The target was a MafI family immunity protein from Gammaproteobacteria.

Target sequence: MSDSIDIKIANKKVSTLLNQCREVLCEDAIGEVVHYIEHSEPEIAFEGLLIELMQVDELPQNVDKISCIELGKHLNLDSESVLDDDFWAKFITFIQKPTGSS

Starting antibody Fv, with VH and VL each numbered sequentially: VH: QVQLVESGGGVVQPGGSLRLSCAASGFTFSESLMHWVRQVPGKGLEWVAIILDTGRWKYYADSVQGRFTISRDNSKKTLFLRMNSLRAEDTAVYYCAKQLKGEKVFEYWGQGTLVTVSS VL: DIQMTQSPSTLSASVGDRVTITCRASQGVDDKLAWYQQKPGKAPKLLIYKASTLQSGVPSRFSGSGSGTEFTLTITSLQPEDFATYYCQQYRKHITFGQGTKVEIK

Predicted starting complex, target first:
Amino acid sequence: MSDSIDIKIANKKVSTLLNQCREVLCEDAIGEVVHYIEHSEPEIAFEGLLIELMQVDELPQNVDKISCIELGKHLNLDSESVLDDDFWAKFITFIQKPTGSS
Amino acid sequence: QVQLVESGGGVVQPGGSLRLSCAASGFTFSESLMHWVRQVPGKGLEWVAIILDTGRWKYYADSVQGRFTISRDNSKKTLFLRMNSLRAEDTAVYYCAKQLKGEKVFEYWGQGTLVTVSS
Amino acid sequence: DIQMTQSPSTLSASVGDRVTITCRASQGVDDKLAWYQQKPGKAPKLLIYKASTLQSGVPSRFSGSGSGTEFTLTITSLQPEDFATYYCQQYRKHITFGQGTKVEIK
């Protein structure tokens, strides 16, 4: 975990992001993210949450993309993934997808 | 006295299937990240797959993606690797490995089980 | 993927010698490097991780150094039980291993 990260603040931010995403995730996925938040593993919780969102290929409109990227950086997931070593590249591609052209 | 014991290896024809098991003891299995790593006899090591402590999140080397399935049963302290569509290049000794907390390195390894894919 | 190249491939040494094995990464891996020892018929055993951190229970005659692309495993006084094959592993991006260095007793 980064020297600059406060675990308590990170847990709260990941929990807030999860709550914004509940309607697009299945209960099993939500339960897994909650599990890692409750065990104070916000890096795993965030990476897993975004992997689940990428699988359903949907990001709720109320998610602030800049705040989401900043949270990932605070968790050092731009350099040290827990699960998928290609996570950051996939996540950036996913979060920066243009909205459909009008 | 951590112990990891693999089983289920054997000789199989190309296109065949095998299921490997790894019995774990001496540590809290349900809180450990587990891997499969393989070694072609006389050659180097290749990482195969990871599964997180609950078993939901798992990832694979490109060489086995779509053919192999890692799974775990935490109540039985057992790790599994189901291998389908086996190829000659899958011939190797397969090791069950426990990840060190915080570093993607393997602090404990089993003795390995040999898988031979030949006609 | 990040390729790991070890040198030498084979090394002959006597008990008491200082042995040095090098591992080169095709791109920078920071300090995300581990060393393993493998004896014939046995699984690899973790010696060093994070380039220089000695795993619990590993004799202090083993040491690791380096960062970025160049890494070294040193055995300061080779013992009869140290002849084995040694592998490096990077874990900065994916996981890849070196091809191994066999240390043989003269």

The structures here were computed rather than measured, so every effect on binding is a prediction.

In trial 1, VH Arg56Tyr + Gly102Arg came out ahead of the starting antibody in the prediction. Tyr56, in CDR-H2, kept the arginine's packing against target Asp28, Ala29 and Glu32 but gave up its salt bridge to Glu52. In CDR-H3, where glycine had made no lasting contact, Arg102 formed salt bridges with target Glu41 and Glu43. An aromatic ring can cover a helix surface, and a cation suits an acidic patch, so either mutation could have helped. Both entered the working design.

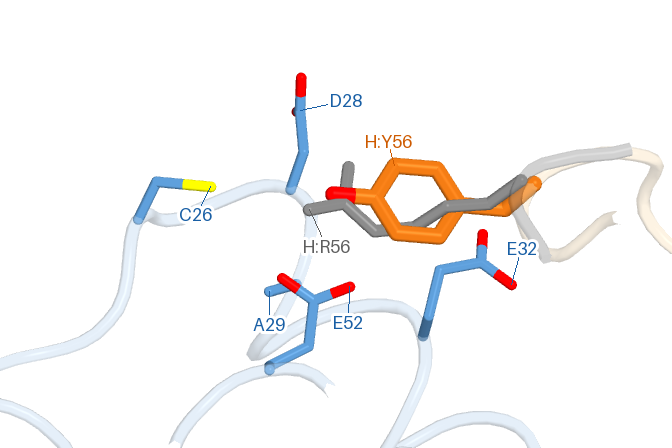
VH Arg56Tyr near target Asp28, Ala29, Glu32 and Glu52, with the old side chain in gray, the new one in orange and target residues in blue. These views use one predicted model apiece and draw its polar contacts as dashes; the text goes by what most predictions agree on, which may be fewer bonds.

Trial 2, VH Ile50Val, weakened the modelled interaction. Ile50 in CDR-H2 had only grazed target Val82, and the shorter valine made no steady contact. A salt bridge from VL Lys93 to target Asp86 also disappeared. The isoleucine may have mattered more for supporting nearby side chains than for its own contact, and it was retained.

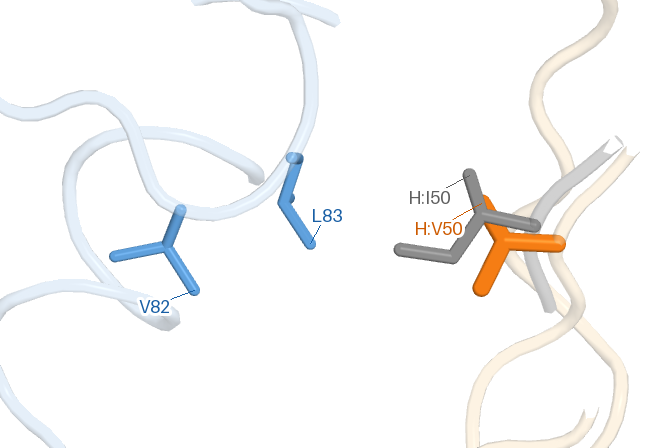
VH Ile50Val beside target Val82 and Leu83.

With VH Lys104Tyr in trial 3, predicted binding was much weaker. Lys104 in CDR-H3 had packed against target Val82, hydrogen-bonded to its backbone and formed a salt bridge with Asp85. The tyrosine variant could not be placed reliably on the target. A bulky, neutral ring was probably a poor substitute for a flexible chain with a charged tip, and the lysine stayed.

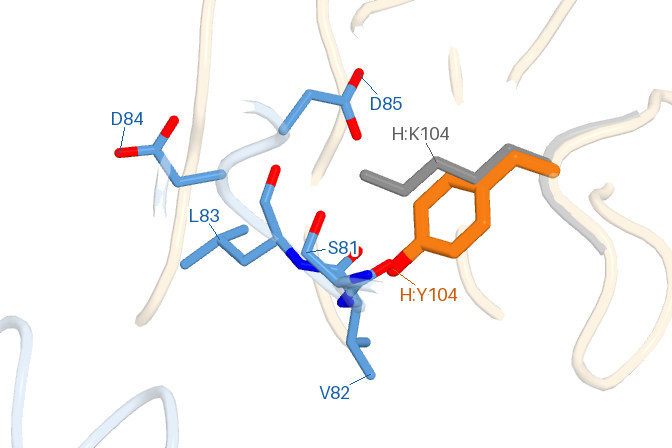
VH Lys104Tyr laid onto the earlier design's pose, with target Ser81 through Asp85.

VH Asp53Pro, in trial 4, was predicted to boost binding. Proline lost the aspartate's hydrogen bond to target Tyr36 but still packed against it. Next door, VH Thr54 gained packing and both side-chain and backbone hydrogen bonds with that tyrosine, although the VL Lys93 bridge to target Asp86 was lost. Proline may have held CDR-H2 in a shape that presented Thr54 well, and removing a negative charge near an acidic target could also have helped. Pro53 joined the working design.

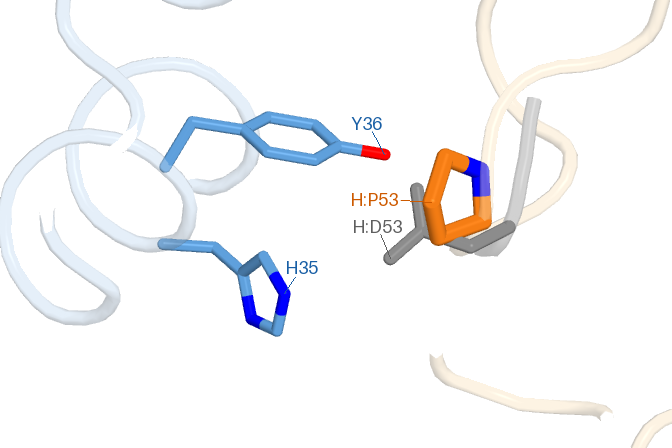
VH Asp53Pro next to target His35 and Tyr36.

Trial 5 introduced VH Ile50Leu, which came out far behind in the prediction. The isoleucine's light contact with target Val82 and Leu83 vanished. VH Thr54 lost a hydrogen bond to target Tyr36 and VH Trp57 stopped packing against target Glu52, while VL His94 gained a hydrogen bond to target Asp85. Leucine matches isoleucine in size but branches differently, which suggested that exact shape mattered here. The mutation was dropped.

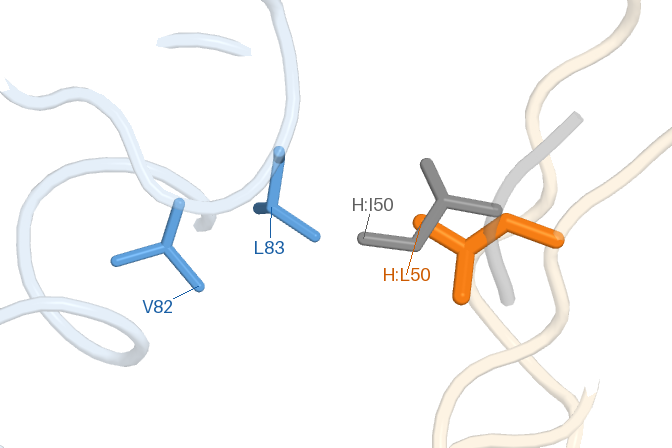
VH Ile50Leu with target Val82 and Leu83.

In trial 6, VH Lys104Ile was predicted to diminish binding sharply. In the working design, the lysine now hydrogen-bonded to the side chain and backbone of target Ser81, while still contacting Val82 and Asp85. The isoleucine variant yielded no dependable pose. A hydrocarbon side chain could supply neither the hydrogen bonds nor the salt bridge, a likely reason for the loss. Lys104 remained.

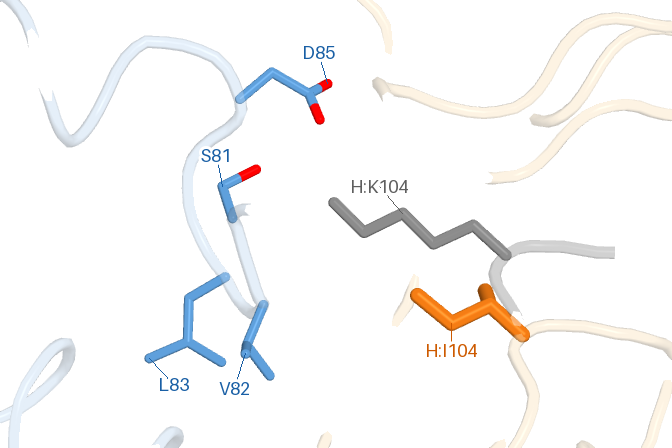
VH Lys104Ile near target Ser81, Val82, Leu83 and Asp85.

VH Tyr56Phe + Lys58Tyr left predicted binding about the same in trial 7. Phe56 preserved the packing on target Asp28, Ala29 and Glu32, without the tyrosine's hydrogen bond to the Ala29 backbone. Position 58 only brushed target Leu83 with either residue, and the VL Lys93 bridge to target Asp86 returned. The hydroxyl at 56 seemed dispensable, at least in this pairing. Neither mutation was kept.

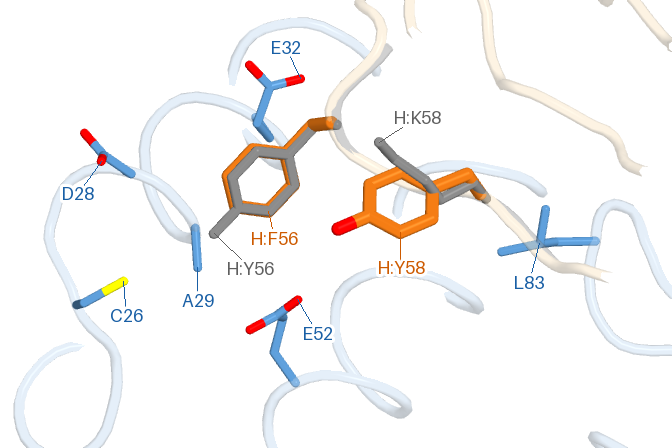
VH Tyr56Phe + Lys58Tyr with target Asp28, Ala29, Glu32 and Leu83.

Trial 8 combined VH Leu33Val + Lys104Leu, and the modelled interaction got much weaker. Leu33 in CDR-H1 had made only marginal contact with target Val82, whereas Lys104 had engaged Ser81, Val82 and Asp85. No trustworthy pose emerged for the variant. Given the earlier substitutions at 104, losing the lysine was the likelier cause, though Val33 was not tested alone. Both mutations were discarded.

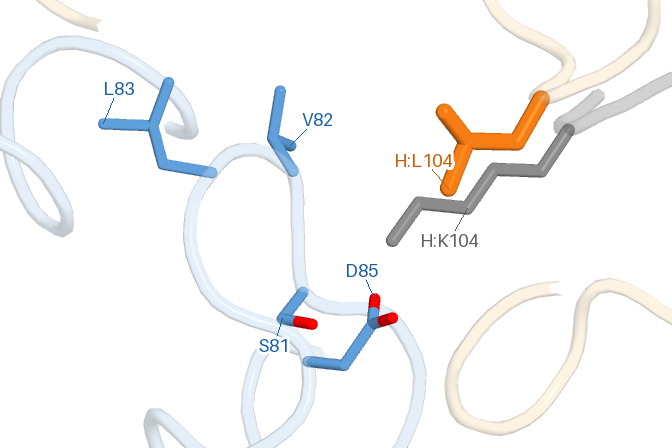
VH Lys104Leu beside target Ser81, Val82, Leu83 and Asp85.

For VH Ile50Gly in trial 9, predicted binding was far weaker. Removing the side chain ended the glancing contacts with target Val82 and Leu83. VH Trp57 lost its packing on target Glu52, although VH Arg102 gained some on target Ile44. Valine, leucine and glycine had now all fallen short, consistent with isoleucine filling a space that supported the binding surface. It stayed in place.

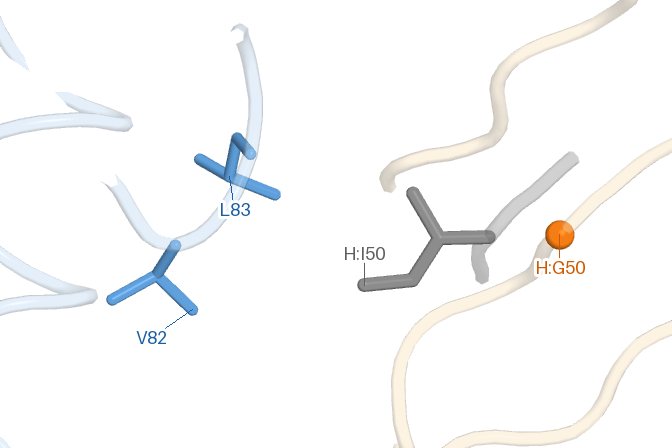
VH Ile50Gly near target Val82 and Leu83.

In trial 10, VH Tyr59His strengthened the modelled interaction. Like tyrosine, the histidine in CDR-H2 packed against target Leu83 and Asp84 and hydrogen-bonded to Asp84. Elsewhere, VL Lys93 regained its salt bridge with target Asp86, and VH Trp57 lost its packing on target Leu83. The smaller polar ring may have fitted this acidic loop better, but the contacts gave no clear explanation. His59 was carried forward.

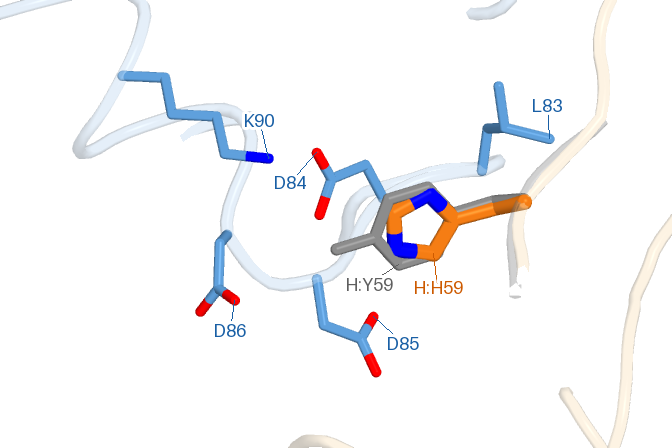
VH Tyr59His with target Leu83, Asp84, Asp85 and Asp86.

VH Leu52Phe fell far behind in the prediction in trial 11. Leu52 in CDR-H2 had packed against target Leu83, a natural hydrophobic pairing, and the phenylalanine variant had no convincing placement. The larger, rigid ring may have crowded the site. The working design kept leucine.

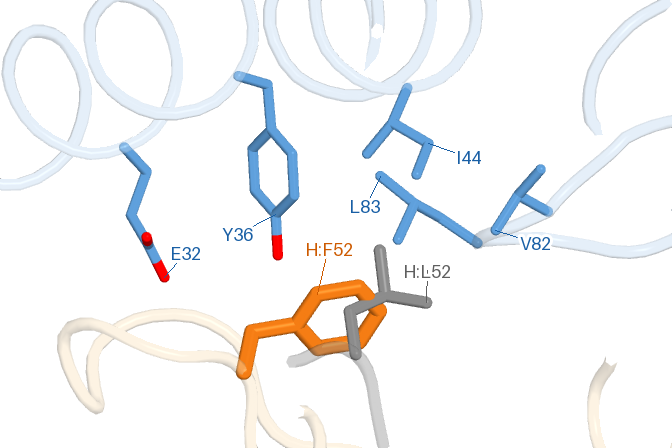
VH Leu52Phe among target Glu32, Tyr36, Ile44, Val82 and Leu83.

Trial 12, VH His59Tyr + VL Lys93Arg, was predicted to diminish binding. Tyr59 made the same contacts with target Leu83 and Asp84 as histidine, and VH Trp57 packed on Leu83 again. In CDR-L3, Arg93 kept the salt bridge to target Asp86 but lost the lysine's packing on Asp85. Undoing trial 10 could have accounted for the decline, so the arginine's own effect remained uncertain. Neither mutation was adopted.

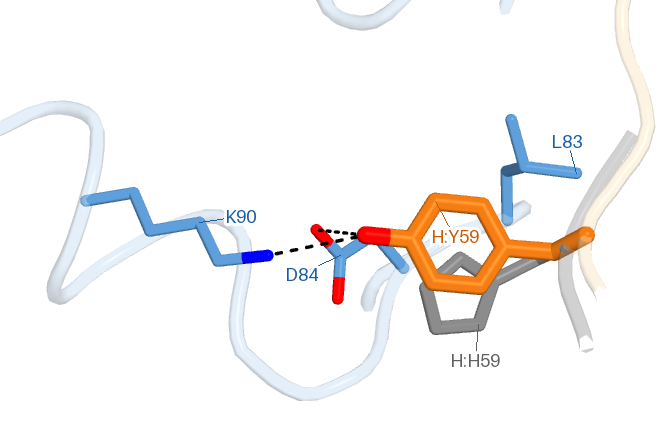
VH His59Tyr near target Leu83, Asp84 and Lys90.

With VH Lys104Gln in trial 13, the modelled interaction became far weaker. Glutamine hydrogen-bonded to the backbone of target Val82, but the lysine's Ser81 hydrogen bonds, Val82 packing and Asp85 salt bridge were gone. VH Thr54 lost some contact with target Tyr36 and VH Tyr56 lost its hydrogen bond to target Ala29, while VH Trp57 gained packing on target Leu83. Polarity alone seemed insufficient: every replacement tried at 104 lacked the positive charge, and all fared poorly. Lysine was retained.

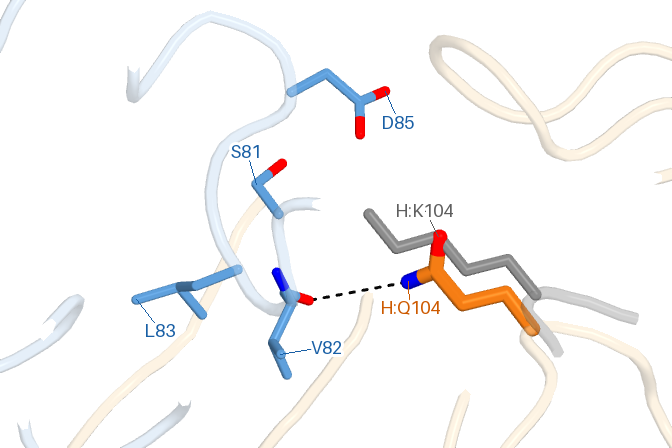
VH Lys104Gln with target Ser81, Val82, Leu83 and Asp85.

In trial 14, VH Leu33Ile + Thr54Ser came out roughly level in the prediction. Position 33 still only skimmed target Val82. Ser54 maintained the hydrogen bonds to target Glu32 and Tyr36 and the packing on Tyr36, but lost threonine's packing on Glu32 and His35. VH Ile50 gained packing on target Leu83, while the VH His59 hydrogen bond to target Asp84 and the VH Arg102 bridge to target Glu43 dropped out. The hydroxyl at 54 appeared to matter more than the methyl group. The working design was unchanged.

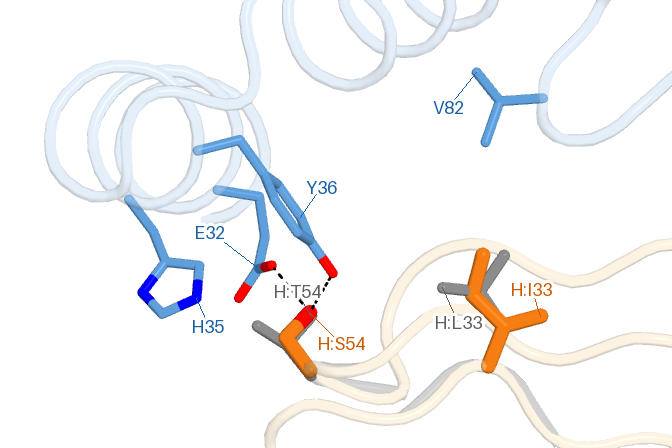
VH Thr54Ser + Leu33Ile with target Glu32, His35, Tyr36 and Val82.

Trial 15, VH Lys58Glu, made little difference to predicted binding. Both side chains lay at the fringe of target Leu83. Tolerance of a charge reversal against such an acidic target suggested that this position pointed mostly away from it. The mutation was not kept.

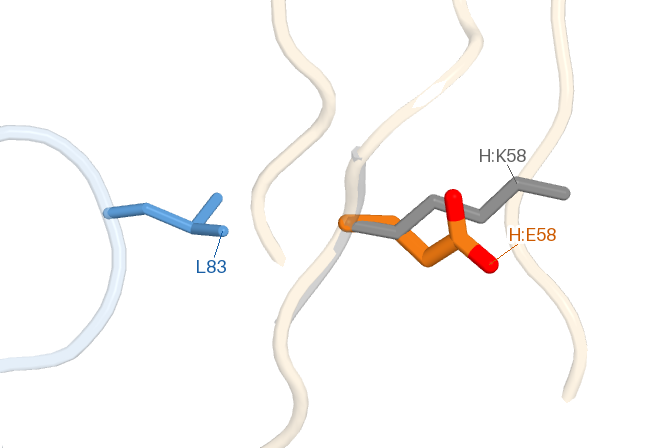
VH Lys58Glu beside target Leu83.

VH Lys58Met + Arg102His, in trial 16, left the modelled interaction about as strong as before. Met58 remained peripheral to target Leu83. His102 made no stable contact in place of the arginine's salt bridges to target Glu41 and Glu43, and VH His59 lost its hydrogen bond to target Asp84. Unless methionine compensated, those bridges contributed little, a reason for caution in crediting Arg102 with the gain in trial 1. Neither mutation was carried forward.

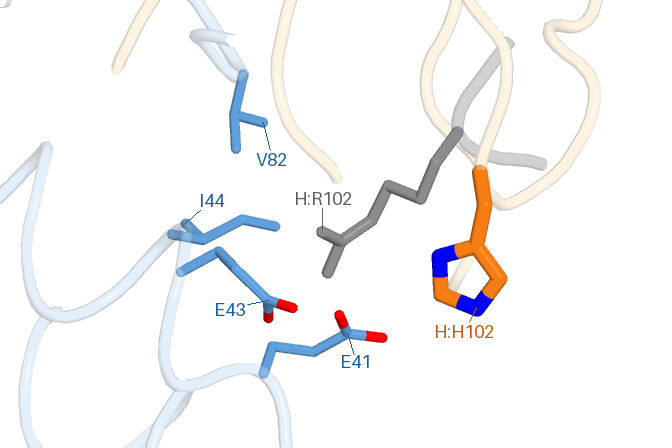
VH Arg102His near target Glu41, Glu43, Ile44 and Val82.

The best design overall was that of trial 10, carrying VH Asp53Pro + Arg56Tyr + Tyr59His + Gly102Arg with VL unchanged. It came out far ahead of the starting antibody in the prediction, with a confidently modelled interface.

Final sequence: VH: QVQLVESGGGVVQPGGSLRLSCAASGFTFSESLMHWVRQVPGKGLEWVAIILPTGYWKHYADSVQGRFTISRDNSKKTLFLRMNSLRAEDTAVYYCAKQLKREKVFEYWGQGTLVTVSS VL: DIQMTQSPSTLSASVGDRVTITCRASQGVDDKLAWYQQKPGKAPKLLIYKASTLQSGVPSRFSGSGSGTEFTLTITSLQPEDFATYYCQQYRKHITFGQGTKVEIK

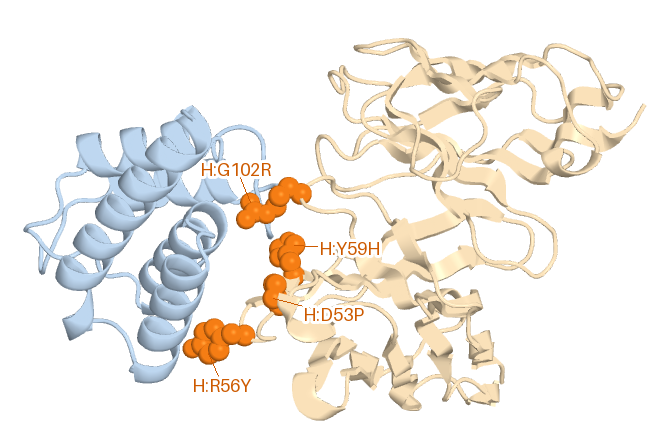
The whole final complex, with the target in pale blue, the antibody in pale orange and side chains that differ from the start as orange spheres.

The predictions favored a binder that engaged both the target's helical face and its acidic loop from Ser79 to Asp86. On the helices, they favored proline at VH 53 and a small hydroxyl residue at VH 54 against target Tyr36, with an aromatic ring at VH 56 over target Asp28, Ala29 and Glu32. VH Trp57, never varied, packed across target Glu32, Val33, Tyr36, Ile44, Gly48 and Glu52.

At the loop, the clearest preferences were lysine at VH 104 for target Ser81, Val82 and Asp85, leucine at VH 52 against target Leu83, and isoleucine at VH 50. Histidine was preferred to tyrosine at VH 59. VL Lys32, Arg92, Lys93 and His94 added polar and charged contacts along the loop, though none was tested alone. VH 58 was permissive, and the salt bridges from VH 102 appeared optional. The changes to avoid, by these predictions, were a neutral residue at VH 104, a bulky ring at VH 52, and a smaller or differently branched side chain at VH 50.